# Antibody substitutions against a family 2 glycosyltransferase

The target was a glycosyltransferase family 2 protein from Enterobacterales, possibly a single domain of it: MDELKYPLVSIIMPAYNSQYTIKDTIQSVLKQTYPNWELLITDDLSSDSTPKIIKKFAAQDPRIKLYSNPLNSGASVSRNNSLKNANGEFIA

The starting antibody Fv, numbered sequentially along each chain, was: VH: EVKLQESGPGLVAPSQSLSITCTVSGFSLTSYAVNWVRQPPGKGLEWLGMIWWDGDTYYNSALKSRLSISKDNSKSQVFLKMNSLQTDDTARYYCARTAEPKIPIDMLYWGQGTSVTVSS VL: DIELTQSPASLAVSLGQRATISCRASKSSPFTGGLLVFWYQQKPGQPPKLLIYLVSFQVSGVPDRFWGSGSGTDFTLNIHPVEEEDAATYYCQHRHGYIVTFGAGTKLEIK

Backbone model:
Amino acid sequence: MDELKYPLVSIIMPAYNSQYTIKDTIQSVLKQTYPNWELLITDDLSSDSTPKIIKKFAAQDPRIKLYSNPLNSGASVSRNNSLKNANGEFIA
Amino acid sequence: EVKLQESGPGLVAPSQSLSITCTVSGFSLTSYAVNWVRQPPGKGLEWLGMIWWDGDTYYNSALKSRLSISKDNSKSQVFLKMNSLQTDDTARYYCARTAEPKIPIDMLYWGQGTSVTVSS
Amino acid sequence: DIELTQSPASLAVSLGQRATISCRASKSSPFTGGLLVFWYQQKPGQPPKLLIYLVSFQVSGVPDRFWGSGSGTDFTLNIHPVEEEDAATYYCQHRHGYIVTFGAGTKLEIK
């Protein structure tokens, strides 16, 4: 039964050395008119402030989740790590 | 069908401990968070805490020193323990489940609550 | 911790008119805008019923005459037109991270 009218969507996002853009990218998700989502971000061992910025968002909105690769592994591995943790009926 | 049902002692003496069990059915405690909320007679709702699907617990900071929330996933039970009861802990105690798996879209399914009176 | 100030404490509205209930948070979420806001209806002898989730989205089966709005620190629940069955107490609720806070409630009466 869909009591919320909107199936859960898992948004998969790789991140690497994006300190100047990641805030705007996350805010664009927060501004979506579709309400029922989770944002799964895998940081590919960034050397800049990228994971720190993501952690601030995740602390305030638990729909935003941060995962980390142990070694820099590229976008495909980061997307796969986010996919492993997805709970939505749809992936975007 | 999602159901939550609270079971508690009814009457408790001051300074004693409260134990309430929330028995759930129609969903897995490994997939959803459960909140505890109380309501004194004629007053508003007060959030007590939450047990997350992974077992992590979070508490109302004003009550944290007296609260313990735990669960048994295999028995489909969530437990609330509150120590050092006083008369102003008299309330109806509810458990309530989040709407979605593993994200905190609050609080779609509620039990009917159990009344607890703290009196000598 | 975030405090929620809900106003008015009680409200009497004629059938067919608009009821507006306000909820103000003591802090904003500078990154997220505080969008984890929920509204509940409670009638005597019943548990609370979730009406509105995430500021403005109705739970299935909730009539369109209930609608929420707001951003930052200021949120409202509107009921228009008010019907007799809407007599109840209404609570706003905010989630900041893993911590939940309820407003004190607004009792709506039909005059």

All structures and binding changes here were predicted by computer rather than measured.

1. With heavy-chain L108->H and light-chain L35->M/Y98->F, predicted affinity fell far below that of the starting template. Heavy-chain L108 had rested against target E3 and light-chain Y98 against target P62, while light-chain L35 only grazed the target. The candidate could not be placed reliably, so the cause remained unclear.

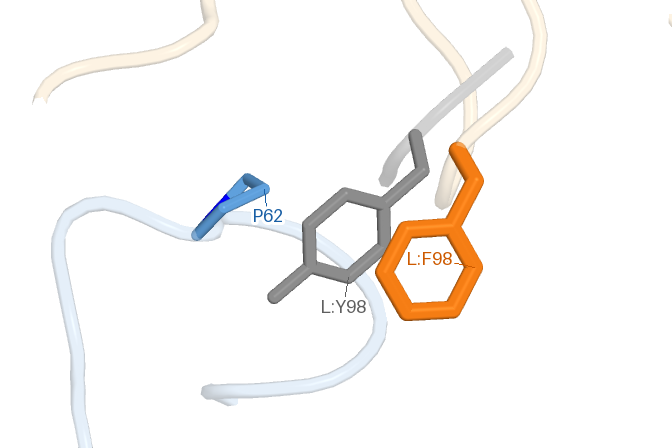
Light-chain Y98->F is overlaid on the template's pose near target P62, with the old side chain gray, the new one orange and target residues blue. These views use one predicted model apiece and draw its polar contacts as dashes; the description keeps to bonds found in a majority of the models.

2. Heavy-chain P101->H with light-chain F57->L/H96->Y came out ahead in predicted binding and became the template. In CDR-H3, proline had merely brushed target N87, whereas histidine packed against it and formed a hydrogen bond, a plausible source of the gain. Light-chain L57 kept the phenylalanine's contacts with target Y6 and P35, and light-chain position 96 stayed peripheral.

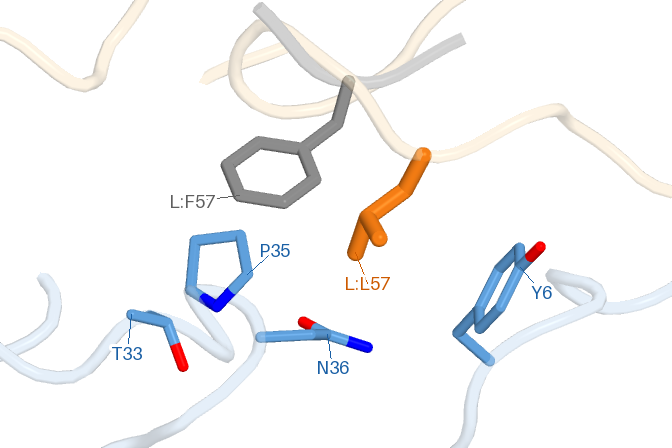
Light-chain F57->L is shown with target Y6, T33, P35 and N36.

3. For heavy-chain I105->L and light-chain G33->D/L35->K, the model indicated improved binding, and the candidate was carried forward. Two CDR-L1 positions that had hardly met the target now engaged it. Light-chain D33 formed a salt bridge with target R63 and packed on L30, despite the like charge of target D61 nearby. Light-chain K35 hydrogen-bonded to the backbone of target Q32 and T33, as suits an amine facing loop carbonyls. Heavy-chain L105 also reached target R63, so the credit could not be divided.

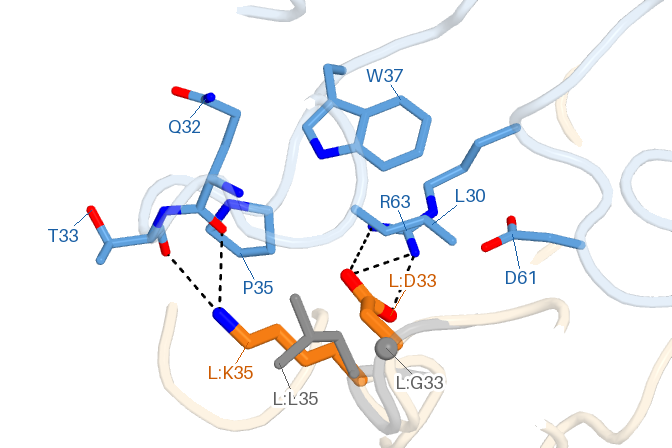
Light-chain L35->K/G33->D is shown with target L30, Q32, T33, P35, D61 and R63.

4. The computed effect of heavy-chain Y109->N and light-chain T32->N/G97->D was a large reduction in binding. Light-chain T32 had hydrogen-bonded to target D61, and light-chain G97 had bonded backbone to backbone with target Q60. Heavy-chain Y109 had no stable contact. Either light-chain site may have been disturbed, but no dependable pose emerged to show it.

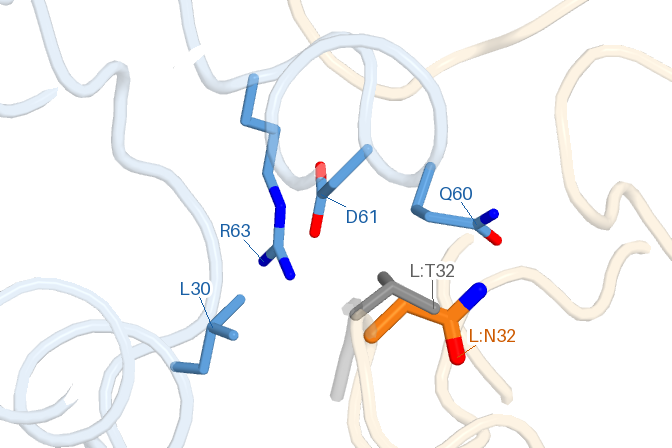
Light-chain T32->N is shown with target L30, Q60, D61 and R63.

5. Swapped into the template, light-chain K35->Y/V59->I/Y98->V severely impaired predicted binding. Tyrosine at light-chain 35 lost the lysine's backbone hydrogen bonds, and valine at 98 scarcely reached target A59. Light-chain I59 gained packing on target L4, but the antibody shifted and light-chain T32 lost its bond to target D61. Weaker anchoring through CDR-L1 probably contributed.

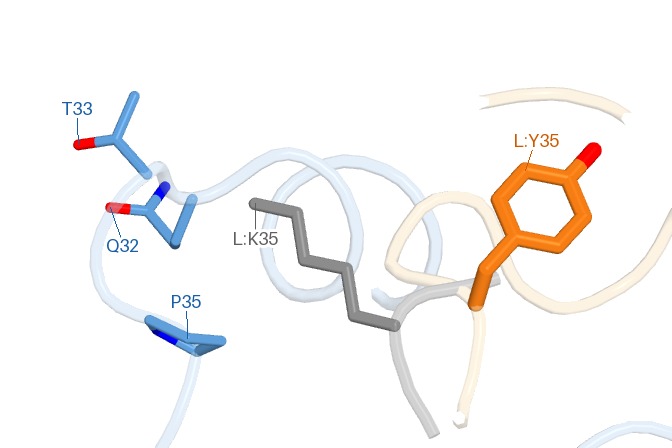
Light-chain K35->Y is shown with target Q32, T33 and P35.

6. With heavy-chain A99->G/Y109->L and light-chain L36->D, expected affinity dropped sharply. Heavy-chain A99 had touched target L4, and light-chain L36 had lain against target D61 and R63. Removing a methyl group and putting a carboxylate near target D61 could each have been costly, though the new pose was too uncertain to tell.

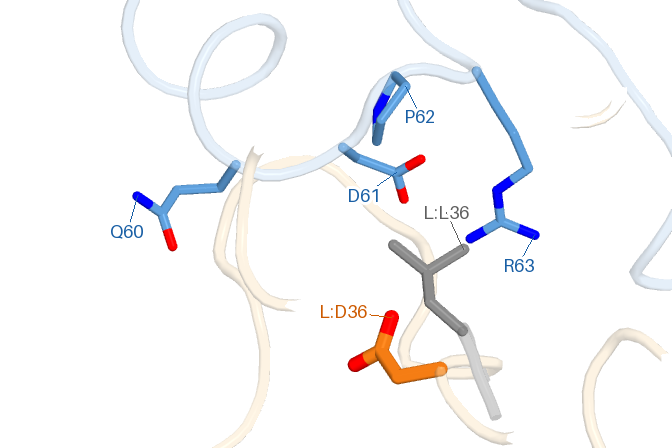
Light-chain L36->D is overlaid on the template's pose near target Q60, D61, P62 and R63.

7. Heavy-chain A99->D/E100->Y/L108->N finished far behind the template in predicted binding. Heavy-chain D99 and N108 lost the contacts with target L4 and E3, while Y100 left target L4 and L8 for P62. Heavy-chain bonds to target N87 and K65 also disappeared. The target's N-terminal helix seemed to prefer the nonpolar side chains that had been removed.

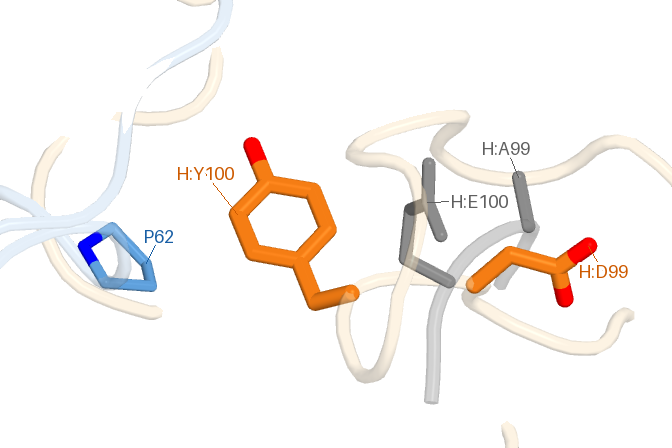
Heavy-chain E100->Y/A99->D is shown near target P62, with the template laid onto the new pose.

8. For heavy-chain H101->F/P104->R and light-chain V59->P, the model pointed to much weaker binding. Phenylalanine could not reproduce the histidine's hydrogen bond to target N87, and arginine replaced a compact ring that had packed on target P62. Light-chain V59 had been marginal, though proline might have bent CDR-L2. Without a credible pose, these explanations stayed tentative.

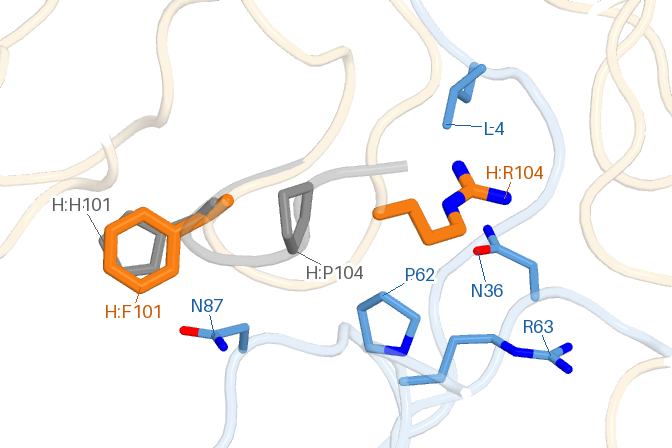
Heavy-chain P104->R/H101->F is overlaid on the template's pose near target L4, N36, P62, R63 and N87.

9. The modelled effect of heavy-chain E100->D/Y109->L and light-chain T32->I was a steep loss of binding. The shorter heavy-chain D100 no longer packed on target L4 and only skimmed L8. Light-chain I32, lacking a hydroxyl, gave up the hydrogen bond to target D61. Heavy-chain 109 stayed out of steady contact, so the other two substitutions were the likelier causes.

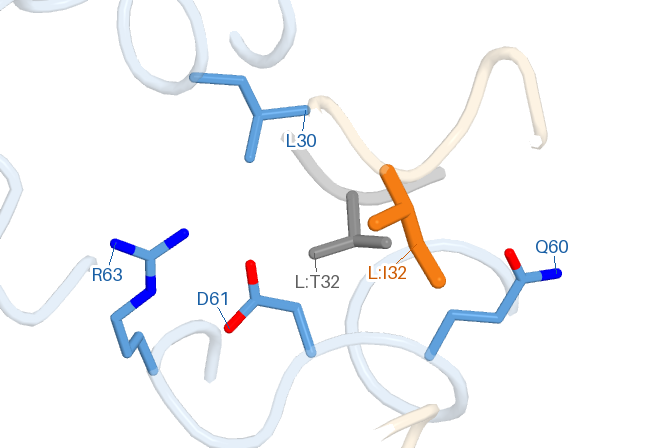
Light-chain T32->I is shown with target L30, Q60, D61 and R63.

10. Introduced into the template, heavy-chain K102->W and light-chain F31->H/Q58->Y greatly weakened predicted binding. Light-chain F31 had covered target K56, F57 and Q60, a helical patch that a more polar ring might fit less well. Light-chain Q58 had hydrogen-bonded to target K5, and the heavy-chain K102 backbone to target K65. The model found no trustworthy arrangement for the candidate.

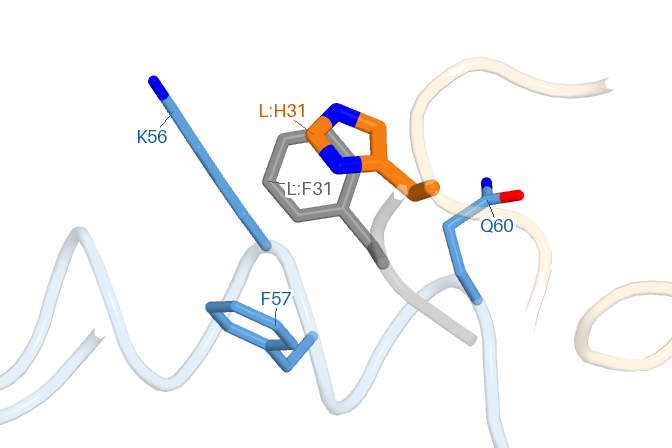
Light-chain F31->H is overlaid on the template's pose near target K56, F57 and Q60.

11. With heavy-chain E100->R/H101->P/I103->L, predicted affinity stayed about the same, and the template was kept. Heavy-chain R100 preserved packing on target L4 and L8 and added a salt bridge to target E89. Heavy-chain P101 surrendered the bond to target N87, while L103 traded target E38 for R63. Gains and losses may have cancelled, and the histidine was evidently replaceable in this setting.

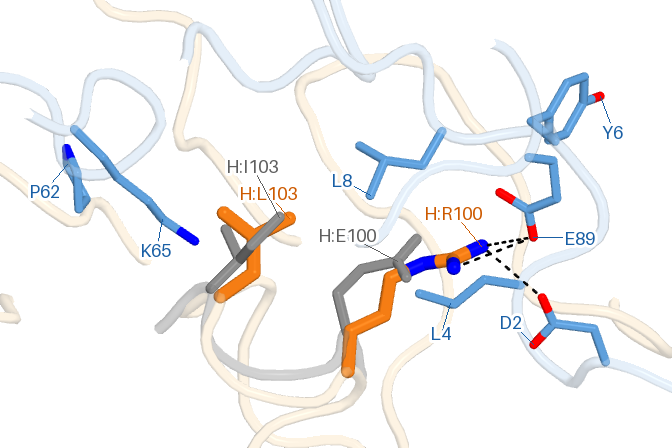
Heavy-chain E100->R/I103->L is shown with target L4, L8, P62, K65 and E89.

12. Heavy-chain L108->R with light-chain K35->L/V59->I was predicted to trail the template by a wide margin. Despite its complementary charge, heavy-chain R108 lost contact with target E3. Light-chain L35 could not replace the lysine's hydrogen bonds, and I59 touched the target only lightly. The light-chain D33 salt bridge and T32 hydrogen bond also vanished, suggesting that the CDR-L1 contacts supported one another.

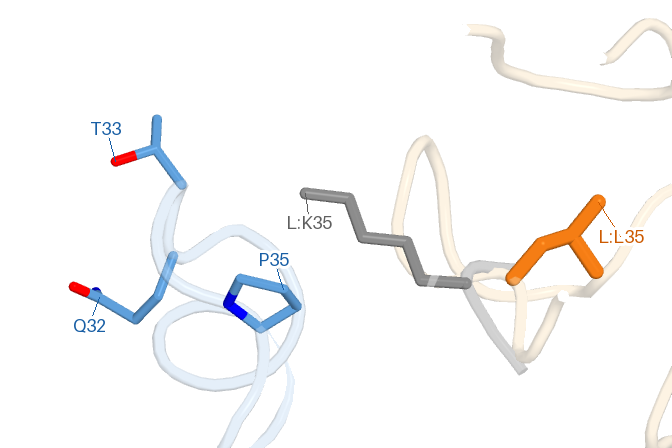
Light-chain K35->L is shown with target Q32, T33 and P35.

13. For light-chain D33->N/S60->D/Y98->F, the model forecast badly impaired binding. Asparagine removed the charge that had paired with target R63. Light-chain S60 had hydrogen-bonded to the backbone of target E3 and K5, where aspartate might be repelled by E3. Light-chain Y98 had packed on target A59. No pose was reliable enough to separate these effects.

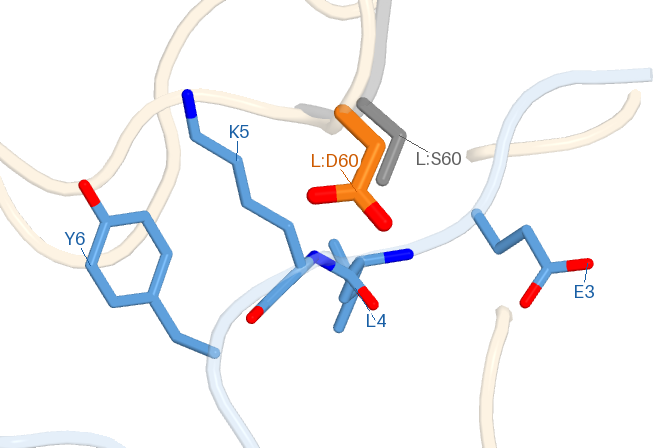
Light-chain S60->D is overlaid on the template's pose near target E3, L4, K5 and Y6.

14. The predicted effect of heavy-chain I103->L/L105->S and light-chain L54->F was a major reduction in binding. Serine at heavy-chain 105 lost the leucine's packing on target P62 and R63, although heavy-chain L103 and light-chain F54 each reached R63. Since I103->L had appeared in a neutral candidate, the missing hydrophobic bulk at 105 or the larger ring at 54 was more suspect.

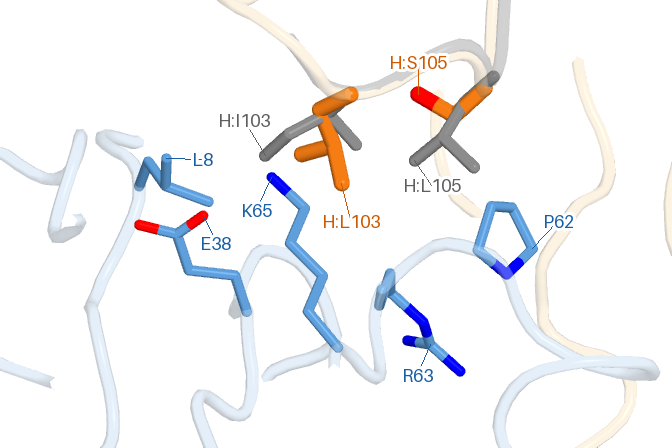
Heavy-chain I103->L/L105->S is shown with target L8, E38, P62, R63 and K65.

15. Swapped into the template, heavy-chain E100->Q/I103->L/L105->I boosted predicted binding, and all three were retained. Heavy-chain Q100 kept packing on target L4 and gained a hydrogen bond to target N36, a natural pairing of amides. Heavy-chain L103 moved from target L8 and E38 to R63, while I105 held P62 but released R63. The new bond may have helped, but no substitution was tested alone.

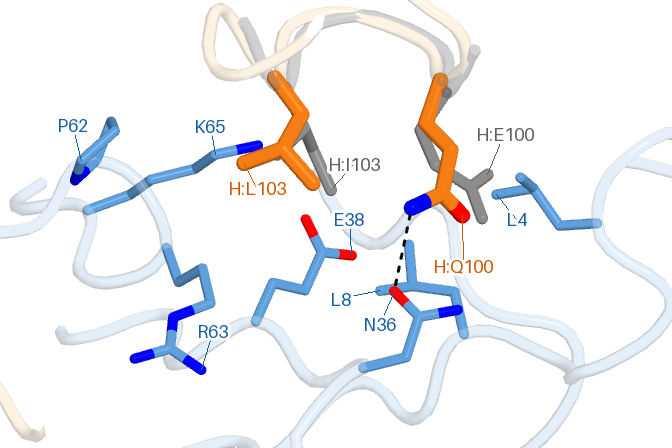
Heavy-chain E100->Q/I103->L is shown with target L4, L8, N36, E38, P62 and R63.

16. With heavy-chain L103->F/Y109->F and light-chain D33->G, computed affinity declined steeply. Heavy-chain F103 spread onto target L8, W37 and E38, and F109 kept the contact with target E3 that the tyrosine made in this template. Glycine, however, erased the salt bridge to target R63, and light-chain bonds to target Q60 and D61 were lost. Broader packing apparently could not replace these polar contacts.

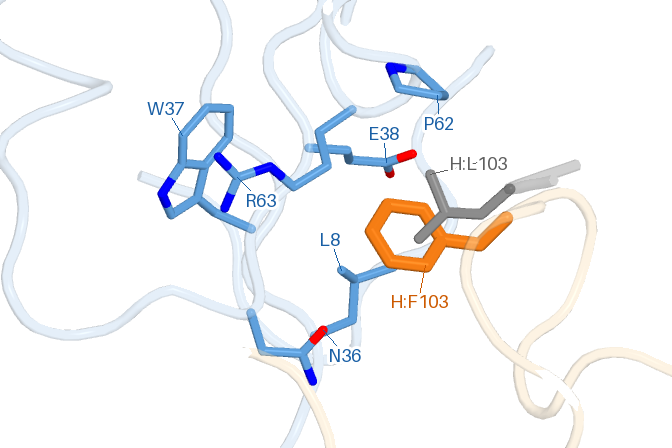
Heavy-chain L103->F is shown with target L8, W37, E38 and R63.

17. Heavy-chain K102->S with light-chain F31->A/Y96->D came out far below the template in predicted binding. Heavy-chain S102 gained hydrogen bonds to target E38 and N87 but lost the backbone bond to K65. Light-chain A31 no longer reached target K56 or F57, and neighbouring CDR-L1 bonds broke, while light-chain D96 remained peripheral. Losing the aromatic ring at light-chain 31 was a likely contributor.

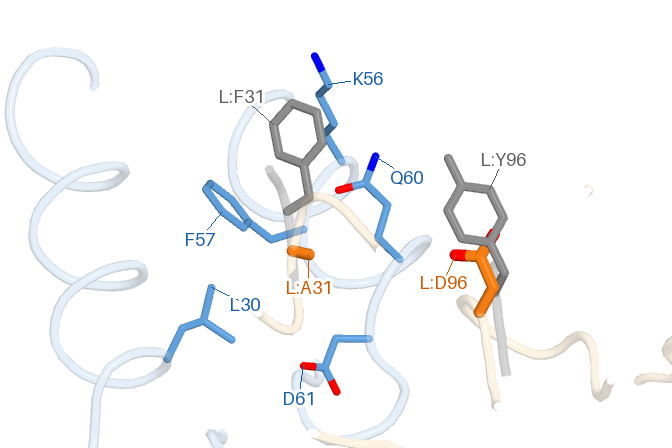
Light-chain F31->A/Y96->D is shown with target L30, K56, F57, Q60 and D61.

Candidate 15 was the best overall, with a confidently modelled interface and far stronger predicted binding than the start. It carried heavy-chain E100->Q/P101->H/I103->L and light-chain G33->D/L35->K/F57->L/H96->Y, with heavy-chain 105 back at isoleucine.

Its sequence was: VH: EVKLQESGPGLVAPSQSLSITCTVSGFSLTSYAVNWVRQPPGKGLEWLGMIWWDGDTYYNSALKSRLSISKDNSKSQVFLKMNSLQTDDTARYYCARTAQHKLPIDMLYWGQGTSVTVSS VL: DIELTQSPASLAVSLGQRATISCRASKSSPFTDGKLVFWYQQKPGQPPKLLIYLVSLQVSGVPDRFWGSGSGTDFTLNIHPVEEEDAATYYCQHRYGYIVTFGAGTKLEIK

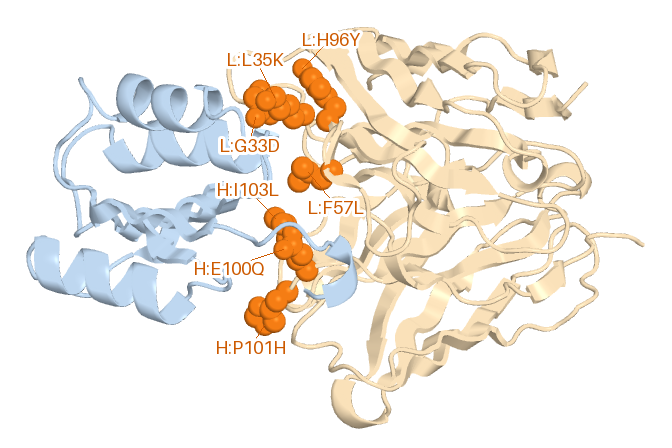
The final complex is shown with the target pale blue, the antibody pale orange and side chains that differ from the start as orange spheres.

Because substitutions came in groups, the preferences of single positions were inferred. On the light chain, the predictions favored an aromatic F31 against target K56 and F57, a hydroxyl at 32 for target D61, an acid at 33 for target R63, and lysine at 35 for the backbone around target T33. They also favored keeping light-chain L36 against target D61 and R63, and the small, uncharged light-chain S60 beside target E3.

On the heavy chain, they favored nonpolar A99 and L108 against target L4 and E3, and aliphatic residues at 103 to 105 along target P62 and R63. Position 100 did best with a long polar side chain that reached target L4, especially glutamine bonding to target N36. Histidine at 101 suited target N87 but was not indispensable. The predictions argued against stripping CDR-L1 of its charges, hydroxyl or aromatic ring, and against placing polar or charged groups at the nonpolar CDR-H3 contacts.